# Editing a nanobody against a Corallococcus STAS domain

The starting design is a 119-residue nanobody that sits against loops and neighbouring strands of a STAS domain-containing protein from Corallococcus. All structures and outcomes here are model predictions, untested by experiment.

Target: MEPSSATVRTLTPTESELAGAGVPLLLADAQRAFSAGVTTLLLDLRRVSRLDARAADTLVRLARRAPGHVRLVLLSPAPSARFILQALRLKEIFEIHEDAAEVLRAAS

Starting nanobody: QVQLVESGGGLVQPGGSLRLSCAASGSGFSINFMGWYRQAPGEQRESVASMRSLGPPYYADSVKGRFTISRDNAKNTVALQMNSLKPEDTAVYYCHAYIYSGGPYRNYWGQGTQVTVSS

Predicted structure:
Amino acid sequence: MEPSSATVRTLTPTESELAGAGVPLLLADAQRAFSAGVTTLLLDLRRVSRLDARAADTLVRLARRAPGHVRLVLLSPAPSARFILQALRLKEIFEIHEDAAEVLRAAS
Amino acid sequence: QVQLVESGGGLVQPGGSLRLSCAASGSGFSINFMGWYRQAPGEQRESVASMRSLGPPYYADSVKGRFTISRDNAKNTVALQMNSLKPEDTAVYYCHAYIYSGGPYRNYWGQGTQVTVSS
């Protein structure tokens, strides 16, 4: 059964990994997850207070590496981040959820 | 309301080719990934190929090198070019789309189209 065999990889990027010197580390971690065959990549943003245009660009670059069957999820972005994600139409690429249980319910 | 409309199935000899096509009709939605699943009698449905509007396509190992998925984002269509068909490819093929329309993403499925590869 495909949902019960789903593989979720959770990354907890720092602000530096989203928009600063750590960006190469985040992209490398994402690539390793894609190469390992995960069906969902979850980026836990609960400890990220800012999400600016540089971070949005990093997220687009990450999505460009994702195989076409992999769910891309942002968990609990700050309310201010939701405006930039909507303005840049990233909600068409990333699912946004408040907690991990919502991620499981959103599948199928 | 979103509807997926499929075409292109049929009967073909081994080694032959078929092209499946699917269009998502309606308005007020954005499509994340679109693709194709298949189900043979007595088998579980399996993903065949899928792609997002950006990034690389996904293919099941059993079809790599023989099948090609393509997508026209402006028309919300996806196609599957199936070459070098084998009897093992016989199945009902379903168009699939993962769609956002202001609430949670939802999975949408076409009606299915039969592909039969037989002498």

Numbering is sequential along each chain, not an antibody scheme. Of the nanobody's binding loops, CDR2 lies along target residues Ala63 to Leu72, CDR1 meets the target's Arg71, Glu92 and Ile93, and CDR3 reaches its Lys91 and Glu95. Each mutant is compared with the parent sequence, the best design up to that point.

## Phenylalanine in place of Tyr58

This CDR2 edit is predicted to be neutral. Either ring rests on the target's Gly68 and His69, so the hydroxyl appears dispensable. The parent sequence stays.

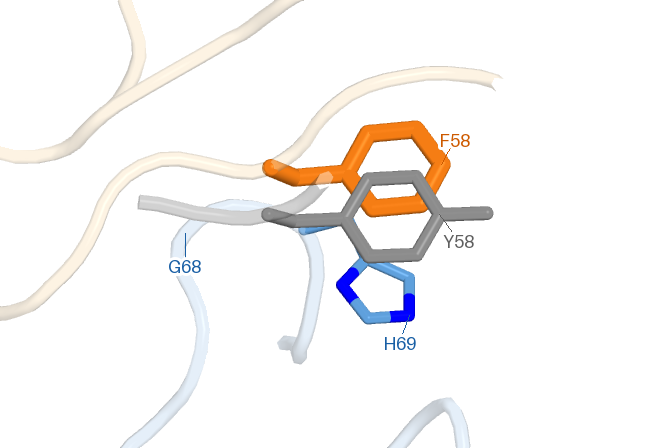
Phenylalanine in place of Tyr58 by target Gly68 and His69, with the old side chain gray, the new one orange and target residues blue. The close-ups each come from a single predicted structure, whose polar contacts are dashed; the discussion ignores those that don't recur across predictions.

## Valine in place of Phe33, leucine in place of Tyr58

Predicted affinity hardly moves with these CDR1 and CDR2 edits, and neither is kept. Leucine still covers the target's Gly68 and His69, while the smaller valine loses the ring's contact with target Arg71. New hydrogen bonds from binder Arg52 to the target backbone may compensate.

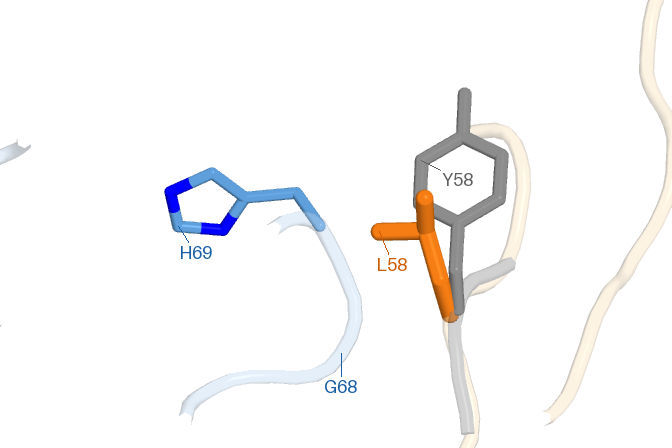
Leucine in place of Tyr58 by target Gly68 and His69, with the old binder laid onto the new pose.

## Glutamate in place of Ser50, glutamine in place of Asn107

This mutant, edited in CDR2 and CDR3, underperforms badly in silico and is dropped. It has no reliable pose. Ser50 normally hydrogen-bonds to the target's Gly68 backbone, whereas Asn107 only grazes the target's C-terminus. A longer, charged glutamate may not fit, but the edits cannot be separated.

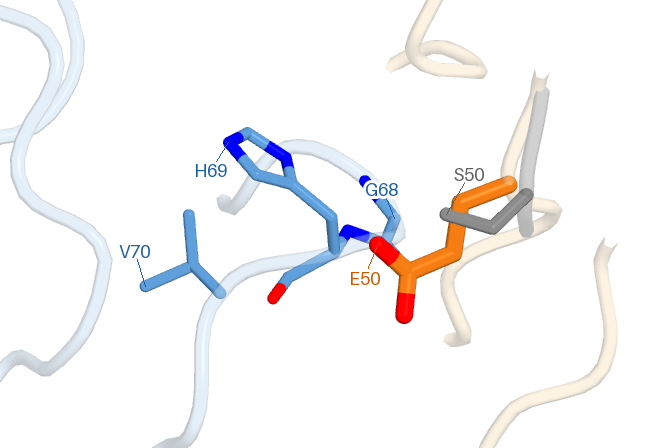
Glutamate in place of Ser50 near target Gly68, His69 and Val70, with the mutant laid onto the parent's pose.

## Arginine in place of Tyr98

This CDR3 edit is predicted to be beneficial. Tyrosine packs against and hydrogen-bonds to the target's Glu95. Arginine forms a salt bridge with it and also bonds to the backbone of target Ala106. These gains apparently outweigh lying against the like-charged target Arg71. Arg98 joins the parent sequence.

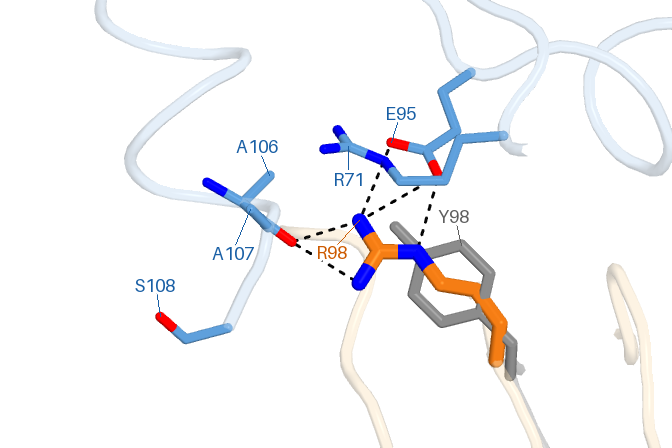
Arginine in place of Tyr98 among target Arg71, Glu95 and Ala106 to Ser108.

## Tyrosine in place of Gly55, leucine in place of Tyr58

These CDR2 edits bring a large predicted loss and are discarded. No dependable pose remains. In the parent sequence, Gly55 skims the target helix at Ala63 and Arg64, and Tyr58 covers target Pro67 to His69. A bulky ring replacing glycine could crowd the helix or strain the loop, though leucine may contribute.

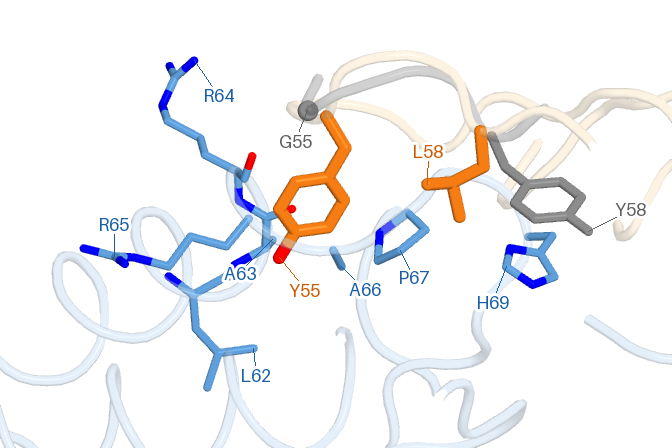
Tyrosine in place of Gly55 and leucine in place of Tyr58 near target Leu62 to Pro67 and His69, with the mutant laid onto the parent's pose.

## Leucine in place of Tyr58, phenylalanine in place of Tyr100

The modelled interaction gets much weaker with this CDR2 and CDR3 pair, so the parent sequence stands. Phenylalanine cannot make Tyr100's hydrogen bond to target Lys91, and leucine removes the ring beside target His69. With no trustworthy pose, the contacts do not explain so large a drop.

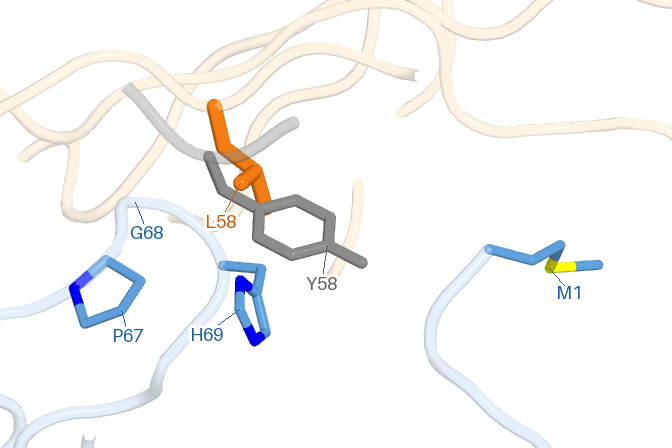
Leucine in place of Tyr58, with target Met1, Pro67, Gly68 and His69.

## Tryptophan in place of Arg98, aspartate in place of Tyr100

Together these CDR3 edits are predicted to be strongly deleterious, and they are set aside. The mutant finds no convincing pose. Tryptophan cannot form the salt bridge to target Glu95, and aspartate replaces the ring on target Lys91 with a negative charge in an already acidic neighbourhood. Either could matter.

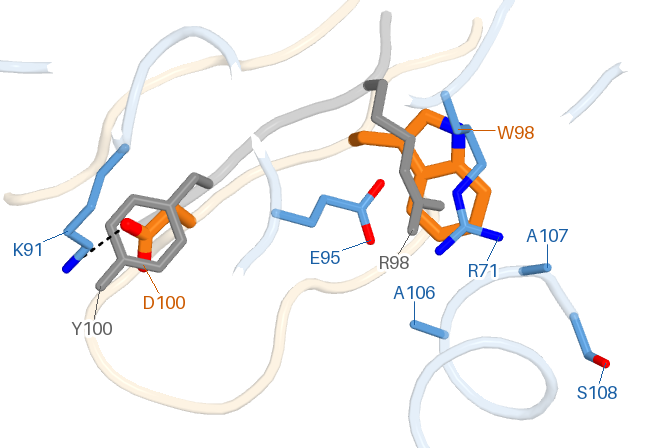
Tryptophan in place of Arg98 and aspartate in place of Tyr100, with target Arg71, Lys91, Glu95 and Ala106 to Ser108.

## Alanine in place of Ile31, serine in place of Asn32

Predicted affinity falls with these CDR1 edits, which are not kept. Asn32 hydrogen-bonds to the backbone of target Glu92 and Ile93, but serine only brushes Glu92. Alanine gives up Ile31's light touch on that glutamate. The smaller side chains seem to leave this target loop poorly engaged.

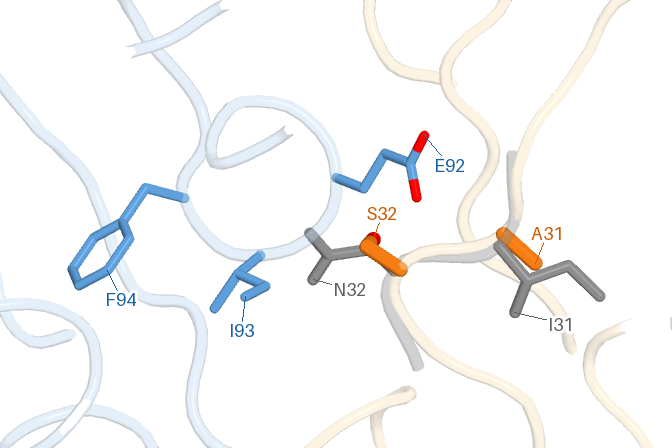
Serine in place of Asn32 and alanine in place of Ile31 by target Glu92, Ile93 and Phe94.

## Tyrosine in place of Asn32, histidine in place of Tyr105

This CDR1 and CDR3 mutant underperforms in silico and goes no further. Tyr32 spreads over target Arg71, Ile93 and Glu95, and trades a backbone hydrogen bond with Glu92 for one with Leu72. His105 stays on target Glu95, but its backbone bonding shifts from Phe94 and Ile96 to Lys91, and packing on His97 disappears. The rearrangement may cost more than the added packing returns.

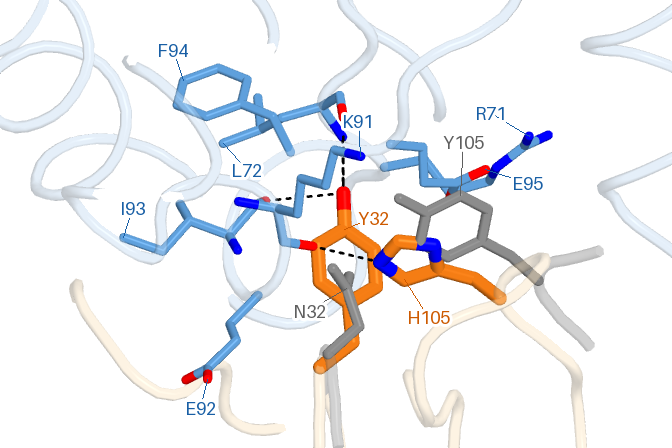
Tyrosine in place of Asn32 and histidine in place of Tyr105, with target Arg71, Leu72 and Lys91 to Glu95.

## Serine in place of Asn32

On its own, this CDR1 edit is predicted to be deleterious, and Asn32 stays. Serine seems too short either to bond to the target's Glu92 and Ile93 or to pack against them. This could account for the earlier loss alongside Ala31.

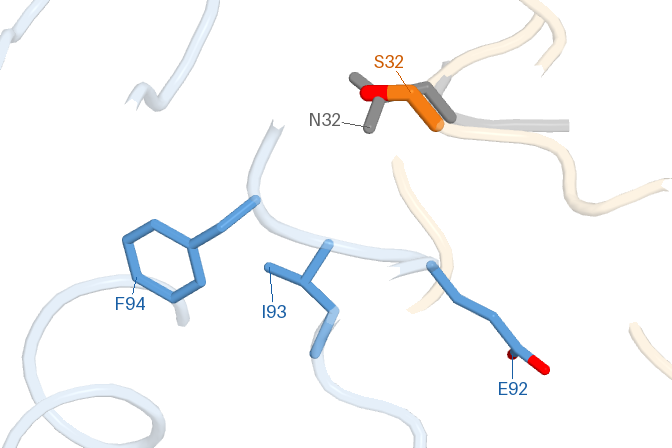
Serine in place of Asn32 beside target Glu92, Ile93 and Phe94.

## Arginine in place of Ser53, valine in place of Pro57

The modelled interaction gets stronger with these CDR2 edits, and both enter the parent sequence. Ser53 has no consistent target contact, while the long, positive arginine reaches a salt bridge with target Glu92. Valine, like proline, only skims target Gly68. The salt bridge is a plausible explanation, although neither edit is tested alone.

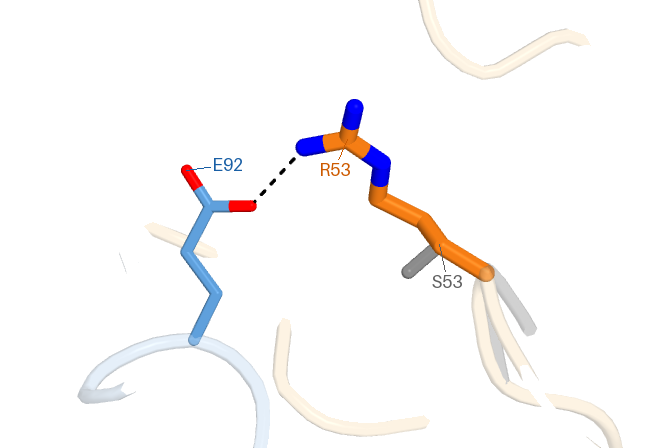
Arginine in place of Ser53 with target Glu92.

## Lysine in place of Ile31, threonine in place of Arg52

Predicted affinity falls sharply with this CDR1 and CDR2 pair, which is dropped. No credible pose emerges. Arg52 hydrogen-bonds to the backbone of target Pro67 and Val70 and lies against Leu72 and Ile93, a span threonine is unlikely to cover. Ile31 is peripheral, so suspicion falls on losing arginine, without clearing lysine.

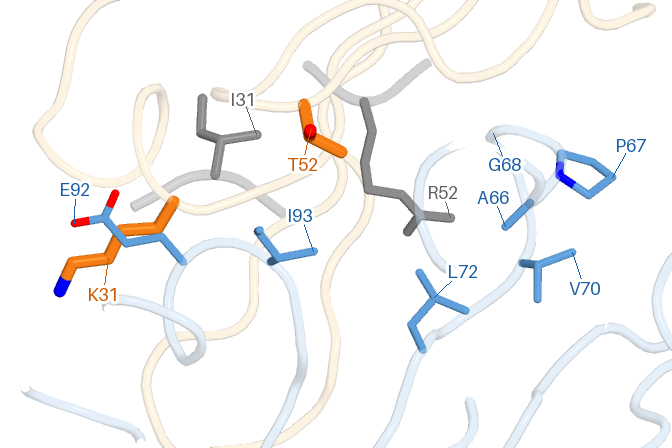
Threonine in place of Arg52 and lysine in place of Ile31, with target Ala66 to Gly68, Val70, Leu72, Glu92 and Ile93.

## Phenylalanine in place of Tyr58, alongside Arg53 and Arg98

The edit is again predicted to be neutral and is not adopted. The ring keeps its packing on target His69, though not on Gly68, and the hydroxyl still seems unnecessary.

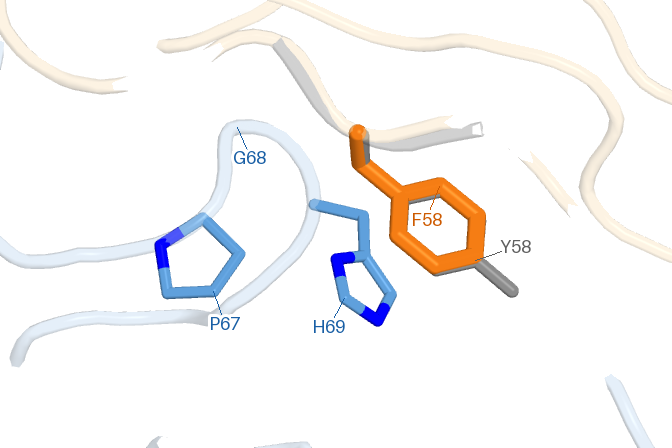
Phenylalanine in place of Tyr58 near target Pro67, Gly68 and His69.

## Phenylalanine in place of Tyr58, asparagine in place of Tyr100

This mutant outperforms in silico and becomes the parent sequence. Phe58 covers target Gly68 and His69 as tyrosine does. In CDR3, Asn100 gives up tyrosine's packing and hydrogen bond with target Lys91, while binder Arg106 gains a bond to the backbone of target Arg105. Since Phe58 alone is neutral, Asn100 or the combination seems responsible, but the contacts offer no clear reason.

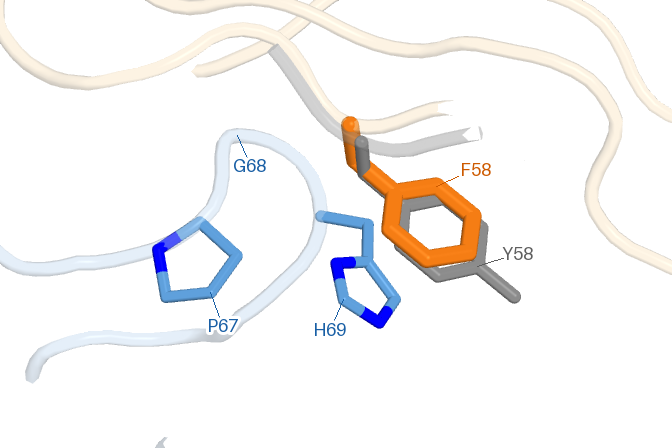
Phenylalanine in place of Tyr58 next to target Pro67, Gly68 and His69.

## Tyrosine in place of Asn32, tyrosine in place of Phe58

The result is a predicted loss, and the parent sequence is retained. Tyr32 lies across target Lys91 to Glu95 and bonds to the Lys91 backbone instead of Glu92 and Ile93. Binder Tyr105 and Arg106 lose their hydrogen bonds to the target. Tyr58 covers target Pro67 to His69, and the two rings were interchangeable there earlier, so bulk at position 32 is the likelier cause.

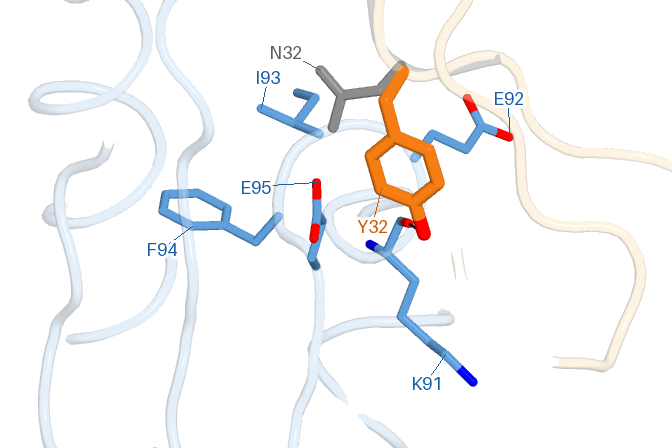
Tyrosine in place of Asn32 along target Lys91 to Glu95.

## Leucine in place of Asn32

Predicted affinity is about unchanged by this CDR1 edit, so Asn32 remains. Leucine gives up the backbone hydrogen bonds but packs against target Glu92, Ile93 and Glu95. It is close to asparagine in size, suggesting that fit matters more here than polarity.

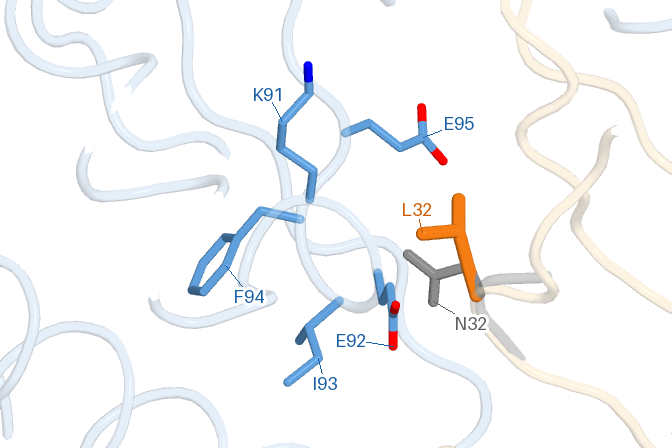
Leucine in place of Asn32 along target Lys91 to Glu95.

## The best design and what the target wants

The best design carries Arg53, Val57, Phe58, Arg98 and Asn100. It far outperforms the start in silico, with a confidently modelled interface.

Final nanobody: QVQLVESGGGLVQPGGSLRLSCAASGSGFSINFMGWYRQAPGEQRESVASMRRLGPVFYADSVKGRFTISRDNAKNTVALQMNSLKPEDTAVYYCHARINSGGPYRNYWGQGTQVTVSS

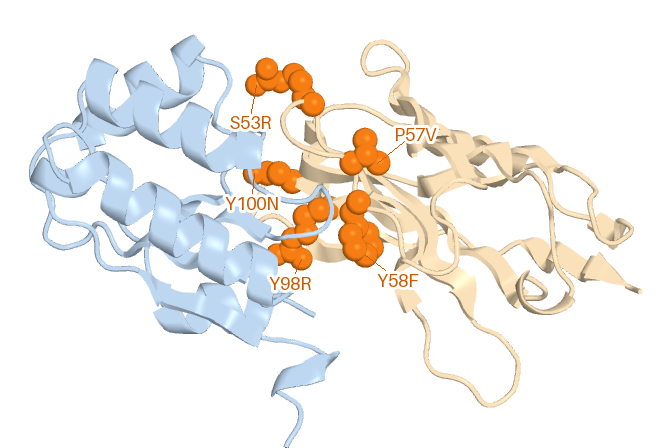
The final complex, with the target pale blue, the binder pale orange and side chains that differ from the start as orange spheres.

The predictions favor long, positive side chains facing the target's glutamates: binder Arg98 at Glu95 and, with less direct evidence, Arg53 at Glu92. They also favor keeping binder Ser50, Arg52 and Pro56, which bond to the backbone of the target's Pro67 to Val70 loop, and Tyr105 against target Glu95. Binder position 58 suits either tyrosine or phenylalanine over target His69. Position 32 suits a medium-sized asparagine or leucine, and position 100 need not touch target Lys91.

The predictions disfavor serine at binder position 32, and probably tyrosine too. Glu50, Thr52, Tyr55, Trp98 and leucine at 58 call for caution, though each appears only in paired edits and the leucine is tolerated once.